# A nanobody against a bacterial haloacid dehalogenase

The nanobody covers a patch of helices and adjoining loops on a bacterial haloacid dehalogenase, where nonpolar side chains lie among polar and charged ones. All structures and changes in binding described here come from computation, not experiment.

Target sequence: MSIKNIIFDLGGVILEIDYRRTYDAFHKLGASNLDKLYSSLAQDVFFDDFETGKITSELFRATINDRLNIKVSDNQFDNAWNAMLVDLPRDRLELIKSLQKKYKVFLLSNANAIHIDAVFSMCHQLYGFNVFQDYFDKDYYSYQIGKRKPHPEAFLHVMHENKIQANETLFVDDVLQNIQGAQCVDLHVMHIDKNRSIFNVVDFL

Starting nanobody: EVQLVESGGGLVQAGGSLRLSCVASGIIVGTSLLAWYRQPPGNERDWVATIGRRGTVYADSVKGRFTVSRDNAKNTLYLQMNSLEPEDTATYYCWDYKSDIWGQGTLVTVSS

Predicted starting complex, target first:
Amino acid sequence: MSIKNIIFDLGGVILEIDYRRTYDAFHKLGASNLDKLYSSLAQDVFFDDFETGKITSELFRATINDRLNIKVSDNQFDNAWNAMLVDLPRDRLELIKSLQKKYKVFLLSNANAIHIDAVFSMCHQLYGFNVFQDYFDKDYYSYQIGKRKPHPEAFLHVMHENKIQANETLFVDDVLQNIQGAQCVDLHVMHIDKNRSIFNVVDFL
Amino acid sequence: EVQLVESGGGLVQAGGSLRLSCVASGIIVGTSLLAWYRQPPGNERDWVATIGRRGTVYADSVKGRFTVSRDNAKNTLYLQMNSLEPEDTATYYCWDYKSDIWGQGTLVTVSS
């Protein structure tokens, strides 16, 4: 087996995420129905539409304000929504940069515009430049390409645009459904869980 | 030439079941990357499920209720639909990723 390419997920792999922080932040804003927000984040077609660019950030904010029975400014909303974005650890980024010496390295993230704007701001604040443009051969975000994992077309988009072969490519993600989607298109996979982190990637290469 | 022909659609009451078939020619169902899509009335086509060599993946809206399988001897792809809801009403299509060929579709209507 000869791996030549690696596709990384962002959230829960490189970027530290804590959904409880967003839950608590909306609670402090006076939100009701918070249990429905948590369920809606996990299972709602509406959130999938936001992650594929089918709805605007303005419509998303308005809809969630209404669901939570609050009327907060865009800044207050985004601070609560982005609270789940905890940290972008240097050692994970340095690993990715070191891999780029031998492999083509890509990012494929299910993401929305509000979160990614915040991630880029965090990146500039922490490191002074956009790490994703430099440490990846190409970075892909579902809201920009209109395709999200585990839908096979998200993986196929990356492979076709970069002319890479599935049997030479490792996909790394913490979400089991995304791993299953990648397997459907014959990608090699590494599932990150409580016993495995991004630093274990060298064992798959 | 690739051809895909769906069948098995019809009218069913909510809570019921249907099994759709997609008979293929020009490809080998057992080794192909194949999908089921559906188009609700007045809406865009929505992805339902994909089957490849190493597994099957489902859209969240159908997971646990729908099952994709294939019969290599008949070169046929199946969609078993259980616990049907009115929101499942749509024309169902099979699609071959490699050739980008769609079937003609089969209509499923779920009444309340």

Numbering is sequential along each chain rather than by an antibody scheme. Initially, the binder's L33, T50, V57 and Y97 lie against a largely nonpolar stretch that includes target P152, L156, C184 and V185, while its framework residue Y37 hydrogen bonds to target H151. Each mutant is built on, and compared with, the best design so far, called the current lead.

## CDR1 and CDR2 over the nonpolar patch

Changing L to F at position 33, in CDR1, is predicted to weaken binding greatly. The leucine rests on target V185, whereas the mutant cannot be placed reliably on the target. The larger ring may not fit these surroundings.

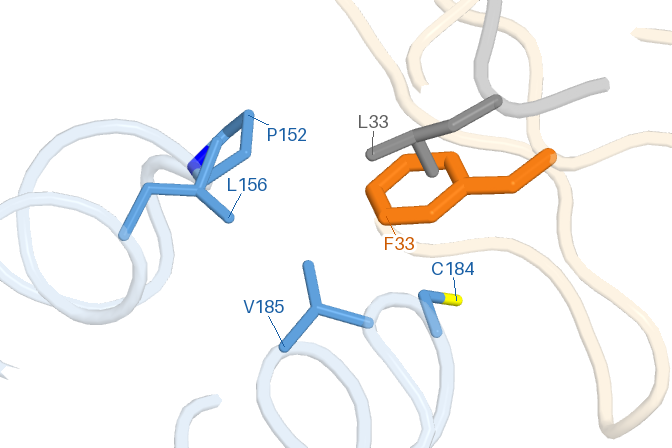
L to F at position 33 near target P152, L156, C184 and V185, with the old side chain gray, the new one orange and target residues blue. Here and below, any dashes link polar atoms that lie close in one sampled model; the text follows the consensus of the predictions, so the two can differ.

With three CDR2 mutations, T to V at position 50, R to G at 54 and T to A at 56, computed binding goes down. V50 still meets target P152, but G54 loses the arginine's hydrogen bond to the backbone of target L187, and A56 gives up a slight contact with C184. The binder shifts, gaining contacts with target E153 and D186 but losing the Y37 hydrogen bond and V57's packing on target P150 and G181. No single mutation can be blamed.

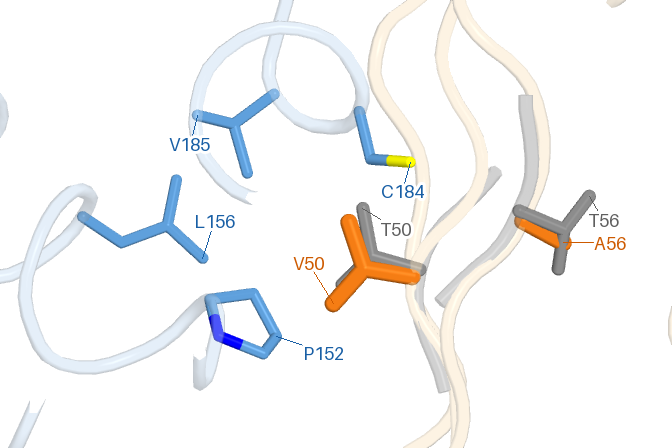
T to V at 50 and T to A at 56 near target P152, L156, C184 and V185, with the old binder laid onto the new pose.

## The rim of the interface and the packing beside it

D to K at position 100, in CDR3, is predicted to strengthen binding. Neither residue makes a lasting contact with the target, but binder W47, R54 and Y97 gain packing on target P150, D186 and E153, respectively. The effect seems indirect, perhaps because a positive charge better suits a site bearing acidic residues. This mutant becomes the current lead.

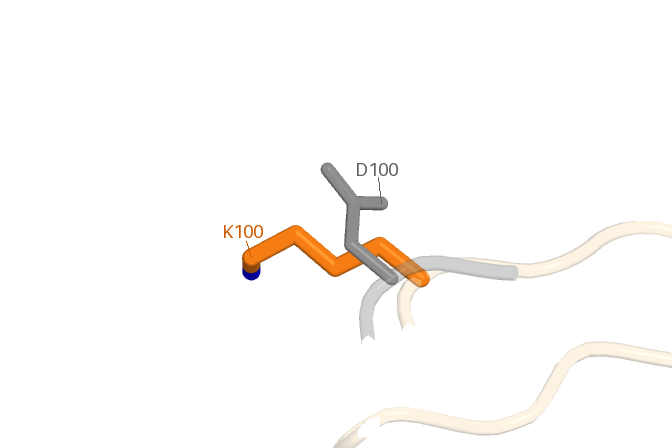
D to K at position 100, with no target residue close enough to draw.

Predicted affinity is higher again with T to K at position 56, in CDR2. The threonine only grazes target C184, and the lysine grazes both C184 and Q180. Such light contacts do not clearly explain the gain. K56 joins K100 in the current lead.

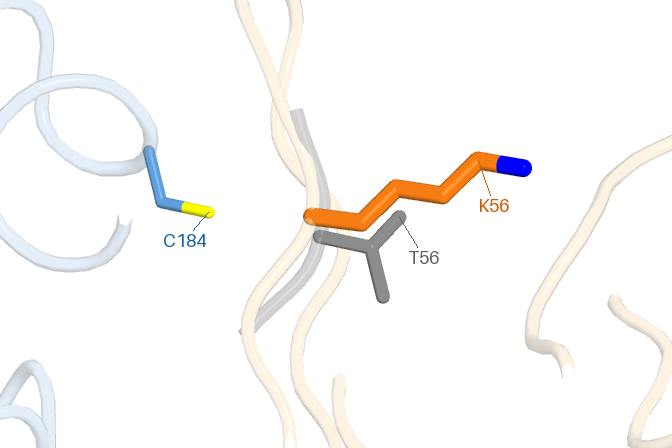
T to K at position 56, beside target C184.

On this background, L to F at position 33 makes computed binding fall sharply. The leucine, which now sits on target C184, gives way to a ring lying on L156 and V185, and binder D60 comes close to the similarly charged target D48. That repulsion may contribute, and the new nonpolar contacts are no guarantee of a better fit.

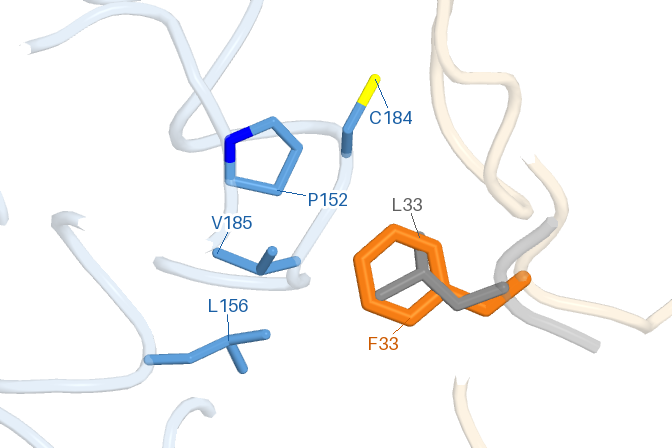
L to F at position 33, near target P152, L156, C184 and V185.

K to D at position 98, in CDR3, leaves predicted binding about the same. Neither side chain holds a contact with the target, and the mutation is not kept. Adding negative charge is apparently not costly everywhere in this loop.

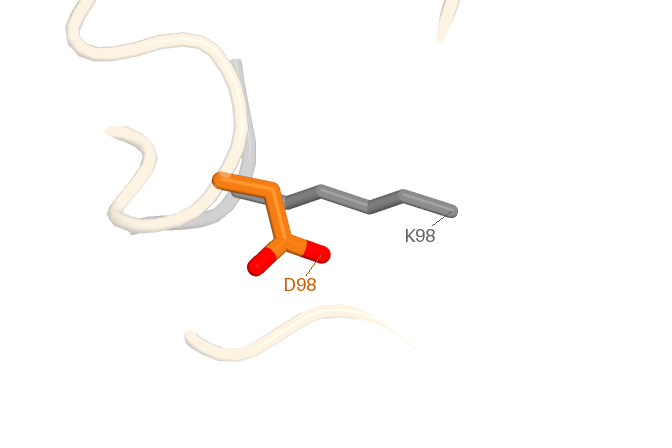
K to D at position 98, with no target residue within drawing range.

G to H at position 55, in CDR2, is expected to hurt. Where glycine just brushes target C184, histidine presses on Q183 and C184, and binder Y37 gains packing on target H151. However, binder R54 loses its packing on target D186, and binder D60 again approaches target D48. Filling this space may disturb the loop or the binder's seating.

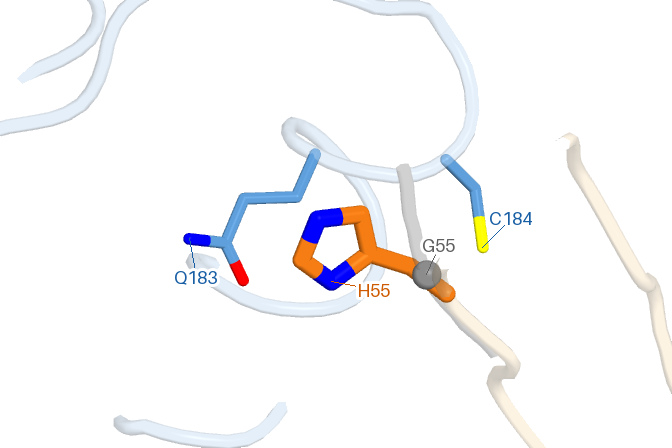
G to H at position 55, beside target Q183 and C184.

A mutant combining I to T at position 28 in CDR1, L to F at 33 and K to D at 98 is less likely to bind, by the model. Positions 28 and 98 stay clear of the target, while F33 again trades target C184 for L156 and V185. Given the single mutants, F33 is the likeliest cause, though T28 is untested alone.

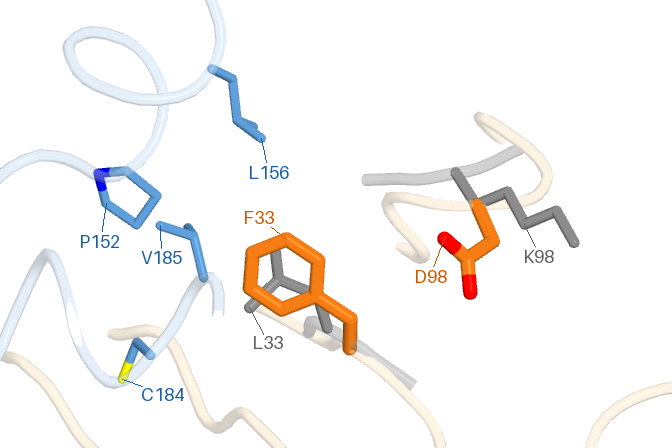
L to F at 33 and K to D at 98, with target P152, L156, C184 and V185.

## CDR3 and its neighbors along the P152 helix

Computed binding drops steeply with G to Q at position 55, W to F at 95 and Y to P at 97. In the current lead, G55 and W95 lightly touch target C184 and E153, respectively, and Y97 lies across P152, E153 and L156. The mutant has no dependable placement, so the individual effects cannot be read.

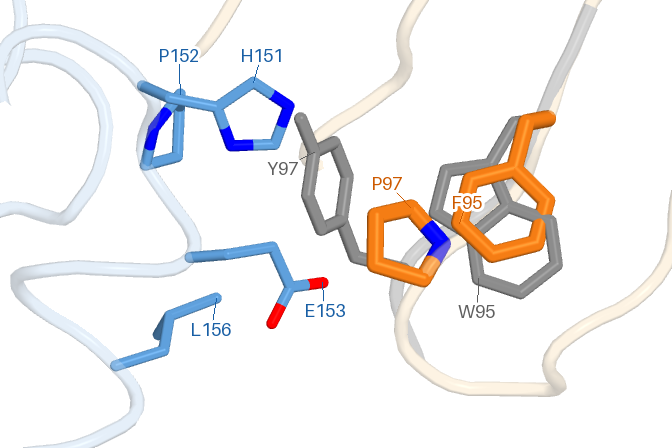
Y to P at 97 and W to F at 95 near target H151, P152, E153 and L156, with the mutant laid onto the earlier design's pose.

Together, L to F at position 33, W to F at 95 and Y to P at 97 are predicted to strengthen binding. F33 now spans target L156, C184 and V185, F95 settles against E153, and P97 keeps only P152 of the tyrosine's partners. Binder Y37 gains a hydrogen bond to target E153 and binder V57 reaches target Q177, while binder W47, T50 and V57 all leave target P152.

All three mutations enter the current lead. One plausible reading is that smaller residues at 95 and 97 make room for F33, with the ring taking over L156 from the tyrosine. The same CDR3 pair fares poorly alongside L33 and Q55, so the credit belongs to the combination.

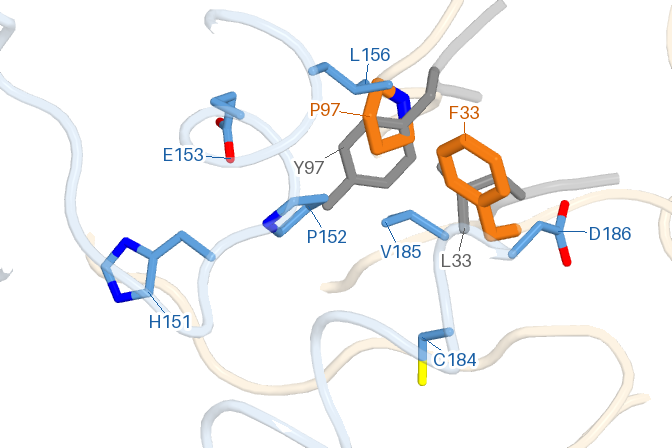
L to F at 33 and Y to P at 97, with target H151, P152, E153, L156, C184, V185 and D186.

Predicted affinity is much lower with P to R at position 97. Proline fits against target P152, but the arginine mutant has no convincing bound arrangement. A long, charged side chain probably suits this nonpolar spot poorly, and the loop also loses proline's rigidity.

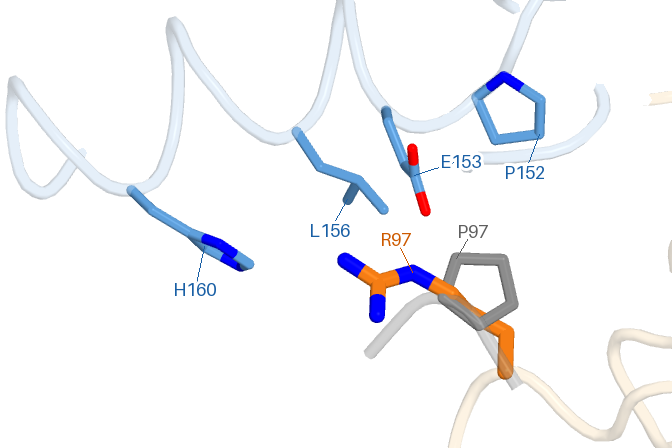
P to R at position 97, near target P152, E153, L156 and H160.

## The binder surface facing Q177 to D186

G to Y at position 52, in CDR2, is expected to hurt severely. The glycine lies just within reach of target C184, and with tyrosine the model cannot settle on a complex. There is probably no room for a ring so close to the target helix.

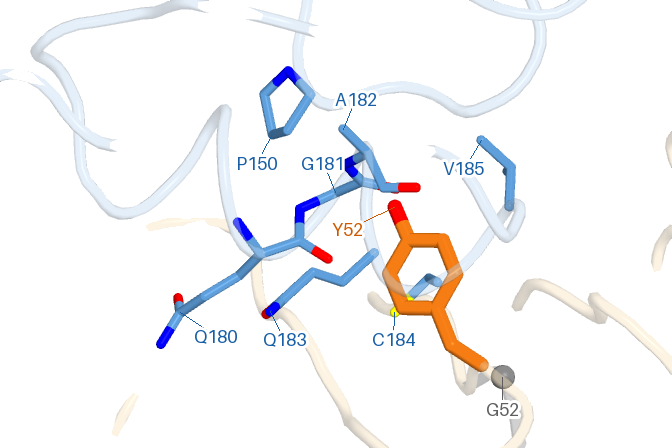
G to Y at position 52 near target Q180, G181, C184 and V185, with the mutant laid onto the earlier design's pose.

The mutant with F to H at position 33, R to S at 53 and Y to G at 58 is far less likely to bind, by the model. H33 retains only target V185, losing L156 and C184, as might be expected of a smaller, more polar ring. The salt bridge from binder R53 to target D186 becomes a serine hydrogen bond, and binder V57 leaves target P150. G58 preserves the backbone hydrogen bond to target Q177, which needs no side chain.

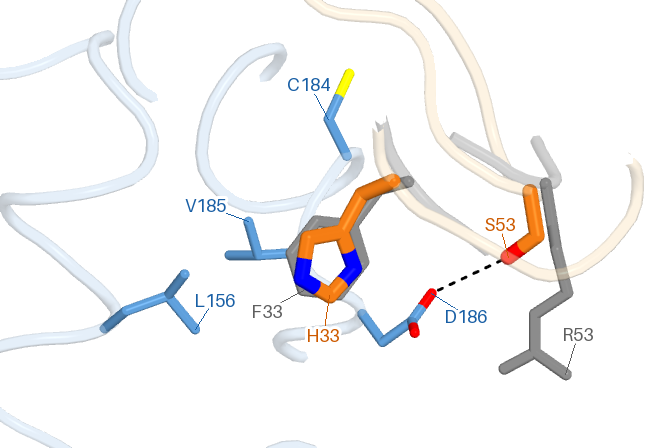
F to H at 33 and R to S at 53, with target L156, C184, V185 and D186.

Computed binding is essentially unchanged by R to N at position 53, K to W at 56 and Y to S at 58. N53 merely skims target D186, W56 skims C184 but no longer Q180, and S58 keeps the backbone bond to Q177. Binder V57 loses target P150 and G181, and the current lead stays. Since the salt bridge and Y58 can go here, H33 becomes the main suspect in the preceding mutant, although W56 could be masking a loss.

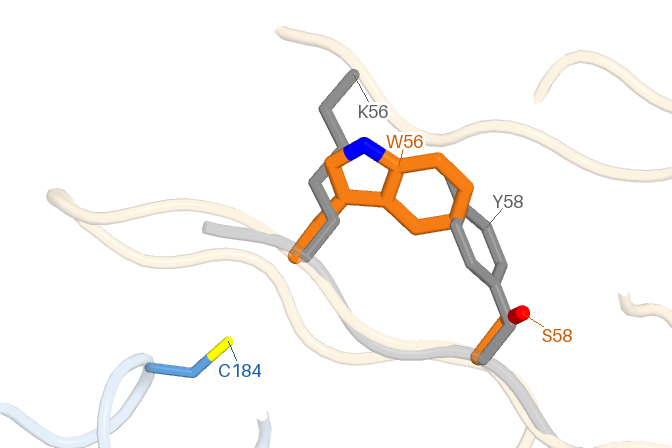
Y to S at 58 and K to W at 56, with target C184.

F to K at position 33, G to F at 52 and F to L at 95 are jointly predicted to weaken binding drastically. No reliable complex emerges. The mutations replace the rings that cover target L156, C184, V185 and E153, put a charge at the nonpolar patch, and add bulk beside C184. Any of these could be responsible.

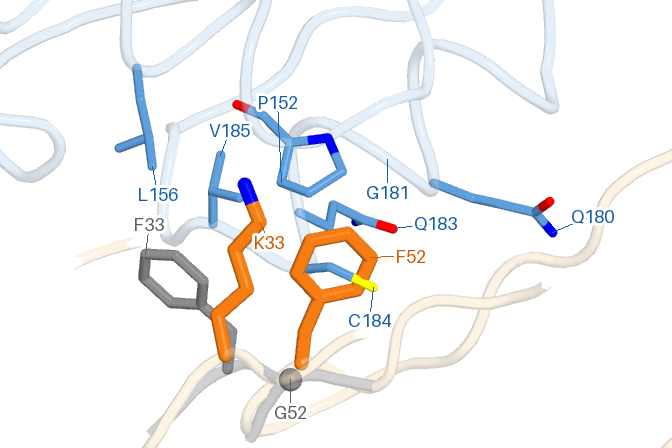
F to K at 33 and G to F at 52 near target L156, G181, C184 and V185, with the mutant laid onto the earlier design's pose.

With T to Y at position 50, I to L at 51 and Y to V at 58, computed binding also goes far down. In the current lead, T50 rests on target C184, I51 grazes it, and the backbone of Y58 bonds to Q177. The mutant finds no trustworthy placement. Crowding by Y50 is a reasonable guess, since L51 is a conservative change and position 58 has accepted serine in another mutant.

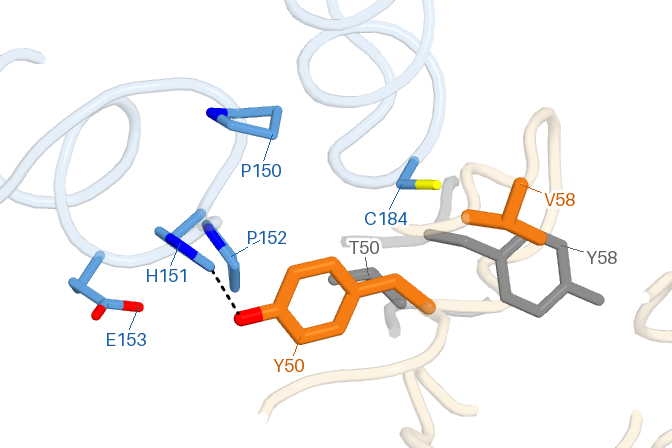
T to Y at 50 and Y to V at 58, with target P150, H151, P152, E153 and C184.

## What the target asks of a binder

The best design carries F33, K56, F95, P97 and K100. It has a confidently modelled interface and much higher predicted affinity than the starting nanobody.

Final nanobody: EVQLVESGGGLVQAGGSLRLSCVASGIIVGTSFLAWYRQPPGNERDWVATIGRRGKVYADSVKGRFTVSRDNAKNTLYLQMNSLEPEDTATYYCFDPKSKIWGQGTLVTVSS

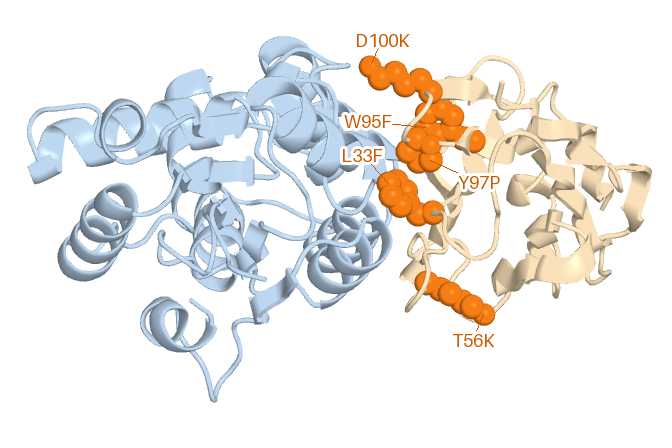
The final complex, with the target pale blue, the binder pale orange and side chains that differ from the start as orange spheres.

The predictions favor a closely fitted nonpolar center: binder F33 over target L156, C184 and V185, F95 against E153, and compact P97 on P152. These three work as a set, since F33 is expected to hurt when W95 and Y97 remain. Small T50 on target C184, V57 across P150, Q177, Q180 and G181, and framework W47 on P150 and H151 extend the packing.

Polar contacts surround this center. Binder Y37 hydrogen bonds to target E153, binder D60 and the backbone at 58 bond to target Q177, and binder E44 and R53 form salt bridges with target K54 and D186, respectively. The side chains at 53 and 58 appear replaceable, and lysine is favored over the starting residues at 56 and 100 despite little or no direct contact.

The predictions argue for keeping glycine at 52 and 55 and for avoiding arginine at 97. Less certainly, because these occur only in combinations, they also disfavor a bulky residue at 50 and a polar or charged one at 33.